The target was a bacterial putative toxin-antitoxin system toxin component of the PIN family.

Target sequence: MKIIFDTNILISAALKGGKPKSAISLVIASSRFVWIASDVIIQEYKEVLNRPKLKLPATTKQEWLEMIDLAVKLIDVSITVDFPRDRKDAKFLVCAIASNADYLVTGDRDFEEILDLGVTQVVTVSQFLELIEDK

Starting antibody Fv, numbered sequentially along each chain: VH: EVQLVQSGAEVKKPGESLKISCKGSGYTFTRYGIGWVRQMPGKGLEWMGYIFPMLLFSRYSEKFKVQVTISADKSISTAYLQWSSLKASDTAMYYCARLKQGKGKSWALDVWGQGTLVTVSS VL: DIVMTQTPLSLSVTPGQPASISCRSSQSLTDSDGNTYLHWYLQKPGQSPQLLIYEGSNRFSGVPDRFSGSGSGTDFTLKISRVEAEDVGVYYCMQDLDVPLTFGQGTKVEIK

Co-folded model of the target and the binder:
């Protein structure tokens, strides 16, 4: 199964751990799942992890940057999709459509009114954990 | 040279605690998972669980979930397998092995430790 | 749990002759993207297991080309084109599609 994580999930995992860290860890540790991202998503992950405002310890930041390089499968997104220009989450929606991702994991519960994503389901971290831990 | 070096053989009595170690060298320890495999005398291989040291995330076989703890110390490139109370049925050879992440999330056990023989007898 | 069944459980081979070991899984180990979640290991007498074949058919580094893996779905085969004295030991298949990771029972290969 192909899983896309919203950047906020990654940052929550790095700063606080908890369910966001558990979700990412399960995806990395299970052969059933692959963590996918487009180039622009990977660039956003790294840019946000490097923000001084986060006050991440240098060792923690370096570990997450290395884990992204090791674990994330790059998806080539060369398709054009018409989303509103102001939509900050457009890169995640484009990646989901281009890859036929199974899940987009996000903290934003307002995603349910999202345009047709084909096979992709938008889920919260808690919903995702319930879906995969029953298996 | 990539190596996993395990702690030496142990002779224990039922009810005693034990922590055995697996030290990785010749590679970036935090980039690979470490699995633990049991082999009872004259028997086949049984997967016990694994840990990913970067996140200290572990998963267990249901059979072993309550009986052992898998942990790691990233600062010394070492994974651990631990019992709080040994039983005679824990007598076995215990191997650690590195999980090779391939394309498609394949997890082959590509490098194995030399094994730690644990003997639990009255 | 995914059950892994090896046949035969014991095999006696004259040096220089071929050997073939079968591994059957209780569910498919090939996904829709063509990935294969099956590996072969050899445990020589008194030694740790060693990886021979990963992902169904790929020889691990340093493994001689007389070893080959094939198969898909639920049926997999390890072949040794010409058995040598160094090939004695117990051969295991293993799946990593789902937790718990499971091994076959082992196939003991002996000379003569």

All structures and binding outcomes here were computed, and none was measured in an experiment.

## Trial 1: heavy M54S, heavy L55Y and light Y37H

Together, heavy M54S and L55Y in CDR-H2 and light Y37H in CDR-L1 were expected to hurt binding. All three made the loops more polar, but neither parent nor variant could be placed reliably on the target, so contacts offered no explanation. The starting design remained the parent.

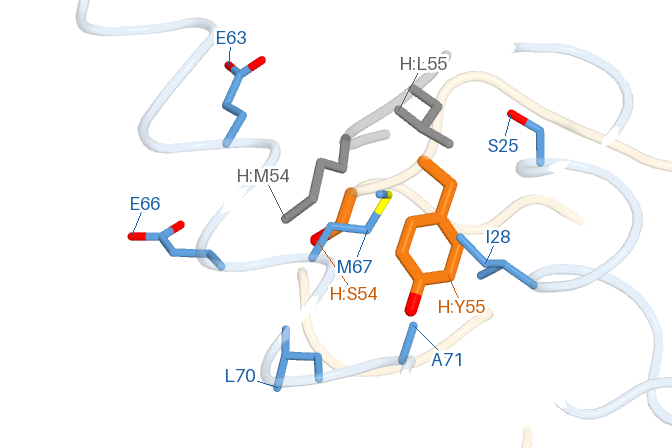
Heavy L55Y and M54S near target S25, I28, M67 and L70, with old side chains in gray, new ones in orange and target residues in blue. In every panel, a dashed line is a polar contact in that particular model; the text counts only contacts that most of the models share.

## Trial 2: heavy M54H

Heavy M54H was expected to hurt and was dropped. A polar ring may have fitted CDR-H2 less well than the flexible methionine, although the binding geometry remained too uncertain to tell.

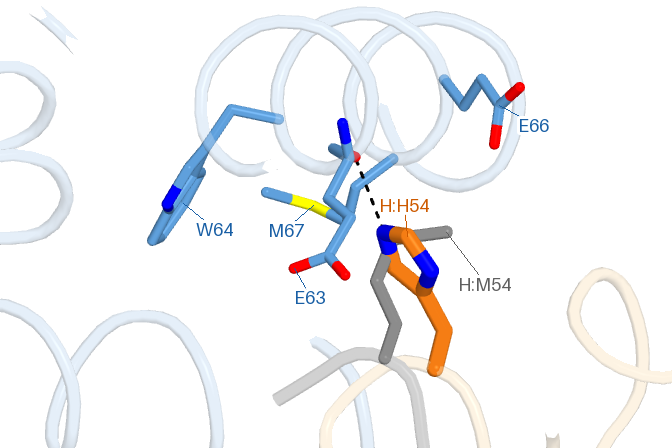
Heavy M54H with target E63, W64, E66 and M67.

## Trial 3: heavy W107F

In CDR-H3, heavy W107F was expected to help greatly. The antibody now had a well-defined modelled position, with the phenylalanine against target A29, S30 and S31, where a helix runs into a loop. The larger tryptophan may have kept the two surfaces from closing. This variant became the parent.

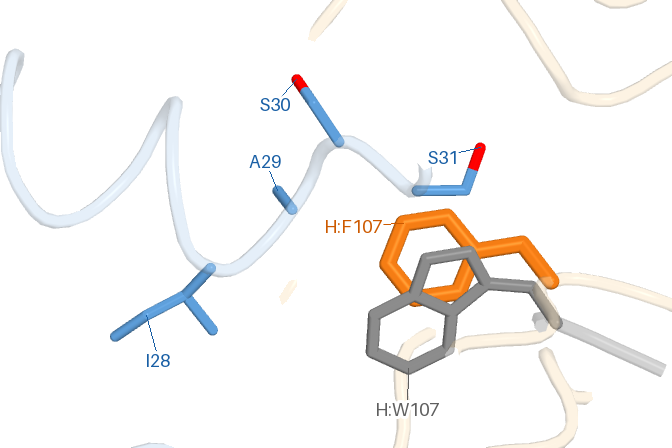
Heavy W107F with target I28, A29, S30 and S31.

## Trial 4: light Y37F

Light Y37F was expected to make little difference. Both rings lay against target S31 and R32, which suggested that the tyrosine hydroxyl added little. The parent kept its tyrosine.

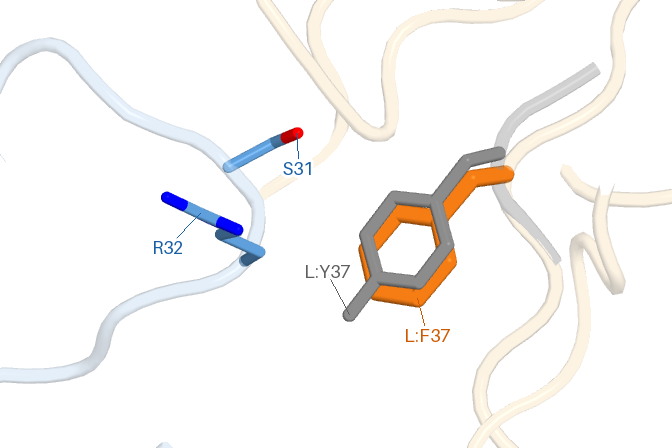
Light Y37F beside target S31 and R32.

## Trial 5: heavy L56D

The CDR-H2 change heavy L56D was expected to help and was carried forward. Neither side chain touched the target consistently, but the neighbours shifted. Heavy F52 moved from target I28 to A29, while heavy L55 left target K21 and W64 and settled against I28. Aspartate may have suited an exposed position better than leucine and let the loop sit differently.

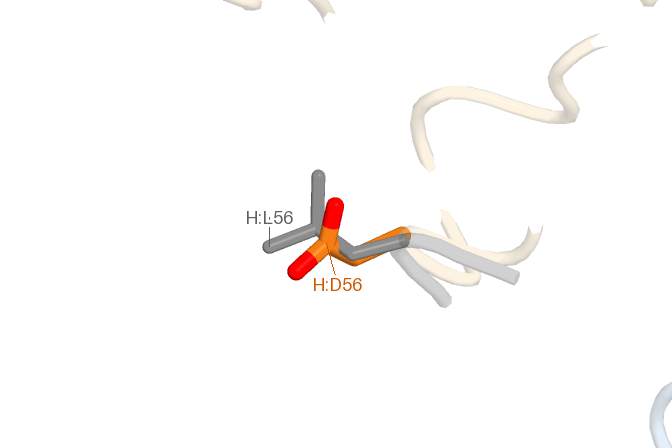
Heavy L56D, with no target residue close enough to show.

## Trial 6: heavy F57L, heavy R59L and light Y37D

Combining heavy F57L and R59L with light Y37D was expected to hurt badly. In the parent's CDR-H2, heavy F57 covered target S25, L26 and A29, and heavy R59 leaned on target L26 and hydrogen-bonded to S30. Light Y37 lay against target S31 and R32.

The variant could no longer be positioned with confidence and was discarded. Removing two aromatic rings and a hydrogen-bond donor probably stripped away too much of the interface, though no single change could be blamed.

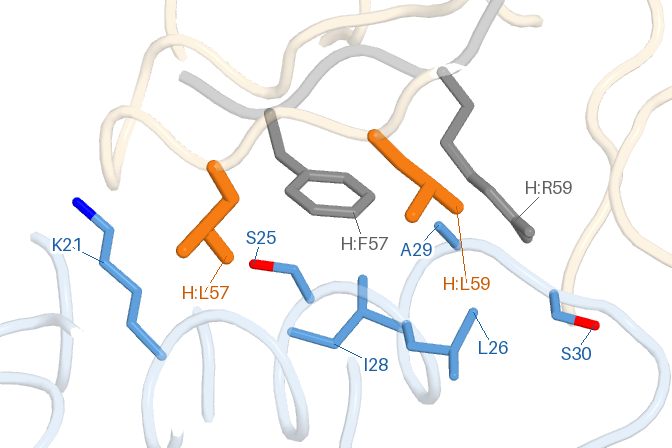
Heavy F57L and R59L with target S25, L26, A29 and S30.

## Trial 7: light Y37F

Repeated on the parent carrying heavy D56, light Y37F was expected to leave binding much as it was. Phenylalanine kept the contact with target S31 but lost the one with R32, apparently at little cost. The change was not adopted.

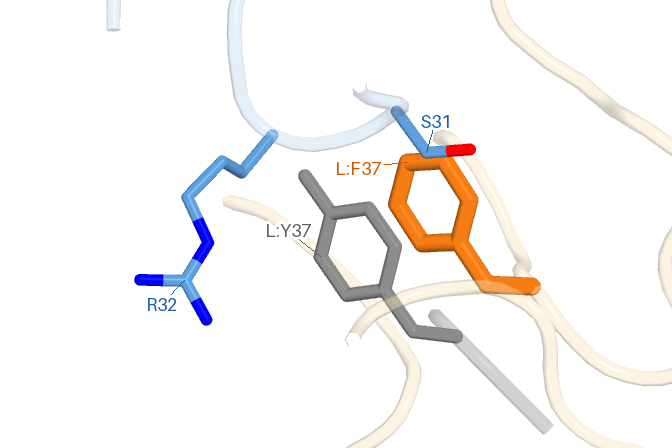
Light Y37F with target S31 and R32.

## Trial 8: heavy Y50R

Heavy Y50R, in CDR-H2, was expected to hurt. Arginine preserved the hydrogen bond to the backbone of target A29, but not the tyrosine's packing against that residue. Heavy R59 also lost its bond to target S30, and heavy F107 its packing against target S31. A new contact between light D98 and target R32 apparently did not compensate. The tyrosine stayed, and its flat ring probably helped seat this patch.

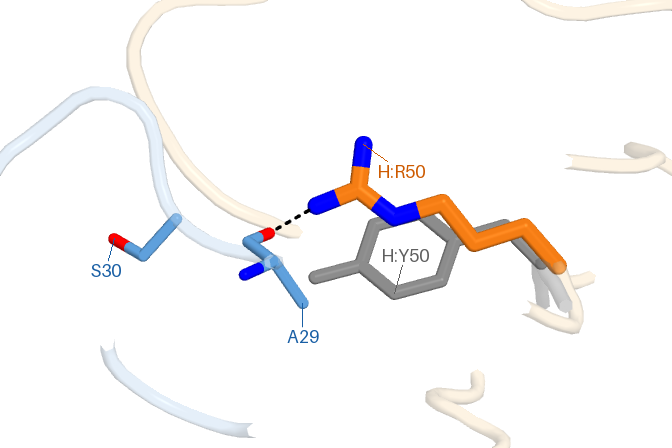
Heavy Y50R next to target A29 and S30.

## Trial 9: heavy M54G, K103G and F107L

As a set, heavy M54G in CDR-H2 and heavy K103G and F107L in CDR-H3 were expected to help, and all three entered the parent. Heavy M54 had rested on target M67, which the glycine only grazed. Heavy K103 had bonded to the backbone of target D69 and lain against L70, whereas its replacement just brushed target I28, L70 and A71. Heavy L107 kept only faint contact with target A29 and S31.

Heavy R59 and K105 also lost their hydrogen bonds to target S30, and heavy K105 its packing against target S31. These thinner contacts did not explain the gain. Smaller side chains may have eased crowding, but the trial did not separate their effects.

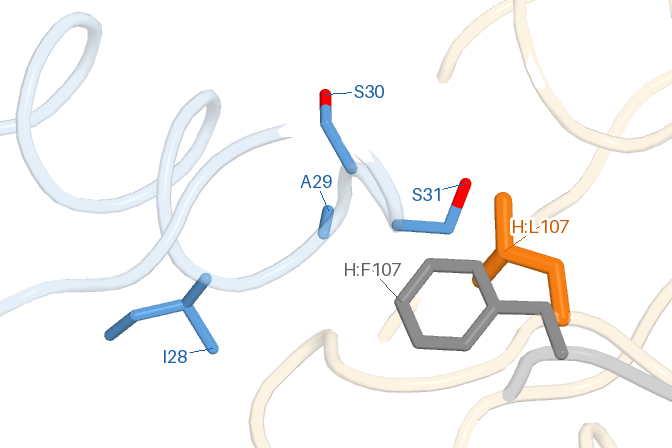
Heavy F107L with target I28, A29, S30 and S31.

## Trial 10: heavy G104L

Heavy G104L, in CDR-H3, was expected to hurt, so the glycine was retained. Its backbone had hydrogen-bonded to the backbone of target I28. Leucine lost that bond and offered only a glancing contact with target L70, perhaps because its bulk held the loop away from the helix.

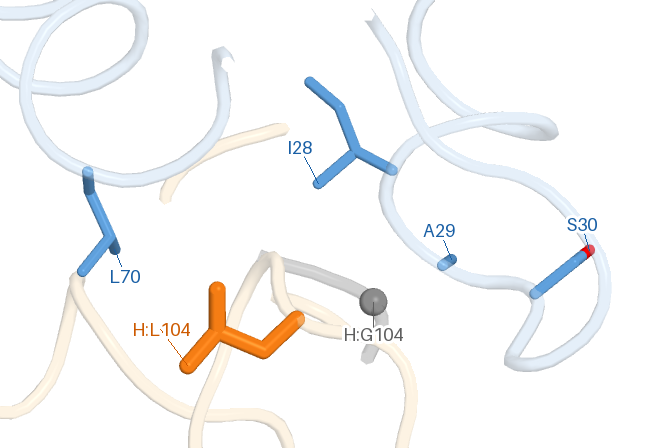
Heavy G104L with target I28, A29, S30 and L70.

## Trial 11: heavy G103K

Restoring lysine with heavy G103K was expected to be about neutral, and the parent stood. The glycine's faint contacts gave way to a lysine with no lasting partner, while heavy K105 gained a hydrogen bond to the backbone of target V27. This suggested that the gain in trial 9 owed more to heavy position 54, 107 or both.

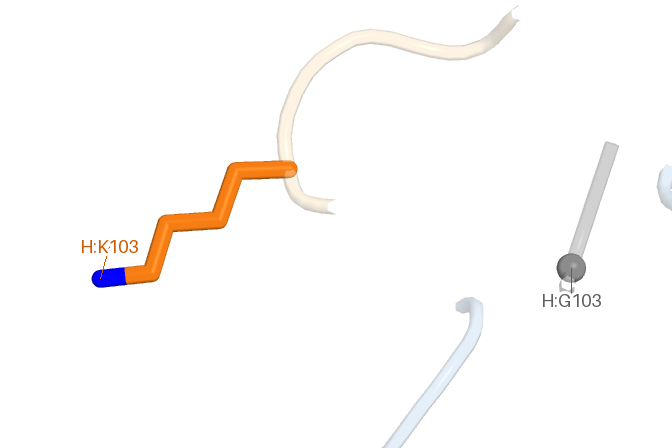
Heavy G103K, with the old binder laid onto the new pose and no target residue near enough to show.

## Trial 12: heavy D56F

Heavy D56F was expected to hurt severely and was rejected. The aspartate had been just within reach of target K21, and phenylalanine made no consistent contact. So small a contact change hardly accounted for the size of the effect. Since leucine had also fared worse than aspartate, plausible causes were an exposed hydrophobic group and a lost attraction to the target lysine.

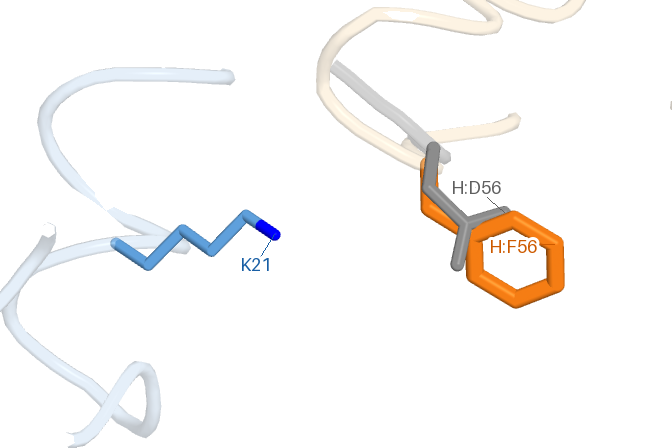
Heavy D56F near target K21.

## Trial 13: heavy G104E

Little net effect was expected from heavy G104E, and it was not kept. Glutamate lost the backbone bond to target I28 and found no regular partner, but light D96 gained a hydrogen bond to target S31. That gain may have offset the loss. Glycine was therefore not essential here, and a charged replacement was better tolerated than leucine.

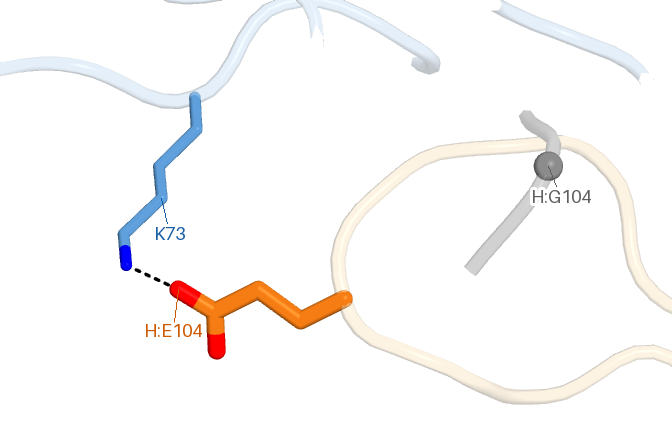
Heavy G104E near target K73, with the old binder laid onto the new pose.

## Trial 14: heavy G103L

Heavy G103L was expected neither to help nor to hurt. Leucine nestled against target I28 and L70, which glycine had only skimmed, and light D96 gained a hydrogen bond to target S31. The extra contacts brought no clear predicted benefit, so the parent kept glycine at this tolerant position.

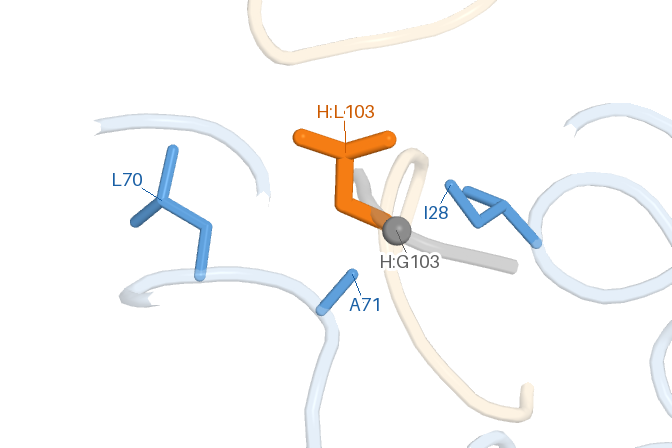
Heavy G103L with target I28, L70 and A71.

## Trial 15: heavy D56S, G103L and K105R

The combination of heavy D56S, G103L and K105R was expected to hurt and was set aside. Serine lost the marginal contact with target K21, and leucine lay against target L70. In CDR-H3, heavy K105 had only brushed target S31, V34 and K73, whereas arginine pressed against the first two and formed a backbone-to-backbone hydrogen bond with target S31.

The added contacts did not explain the decline. Losing the aspartate was a plausible cause given trials 5 and 12, but neither the serine nor the arginine was tested alone.

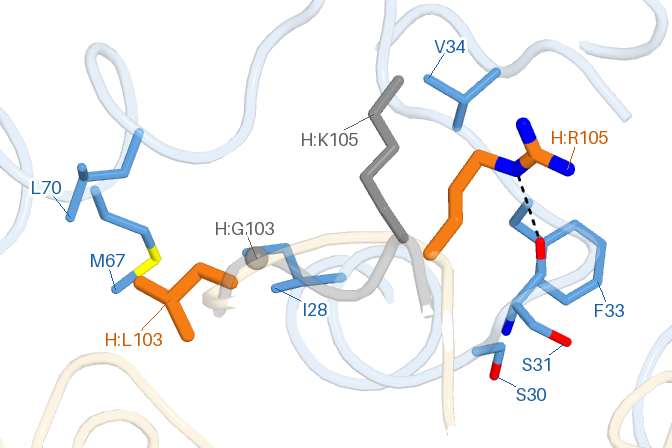
Heavy K105R and G103L with target I28, S31, V34 and L70.

## The best design and what the predictions favored

The best design came from trial 9 and was predicted to bind far better than the start. It carried heavy M54G, L56D, K103G and W107L, with the light chain unchanged.

Final sequence: VH: EVQLVQSGAEVKKPGESLKISCKGSGYTFTRYGIGWVRQMPGKGLEWMGYIFPGLDFSRYSEKFKVQVTISADKSISTAYLQWSSLKASDTAMYYCARLKQGGGKSLALDVWGQGTLVTVSS VL: DIVMTQTPLSLSVTPGQPASISCRSSQSLTDSDGNTYLHWYLQKPGQSPQLLIYEGSNRFSGVPDRFSGSGSGTDFTLKISRVEAEDVGVYYCMQDLDVPLTFGQGTKVEIK

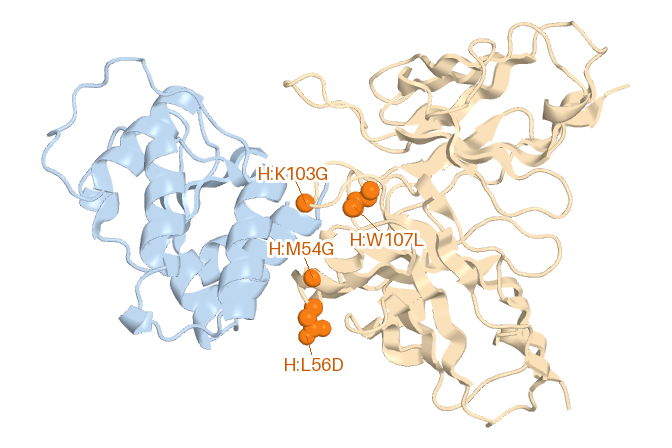
The final complex, with the target in pale blue, the binder in pale orange and side chains that differ from the start as orange spheres.

The predictions favored hydrophobic and aromatic CDR-H2 side chains against the target helix from S25 to A29. Heavy Y50, F52, L55 and F57 supplied this surface, with heavy Y50 also bonding to the backbone of target A29 and the long side chain of heavy R59 resting on target L26. Heavy G104 bonded to the backbone of target I28, and light Y37, D96 and L97 met the target loop at S31 and R32. Heavy R31 against target L70 and a salt bridge from heavy framework K74 to target E63 completed the interface, though neither was varied.

The clearest predicted preferences were for aspartate at heavy 56 and a hydrophobic side chain smaller than tryptophan at heavy 107. Light 37 accepted tyrosine or phenylalanine, and heavy 103 accepted glycine, lysine or leucine. The predictions disfavored hydrophobic residues at heavy 56, arginine at heavy 50, histidine at heavy 54 and leucine at heavy 104, as well as giving up heavy F57, heavy R59 and light Y37 together.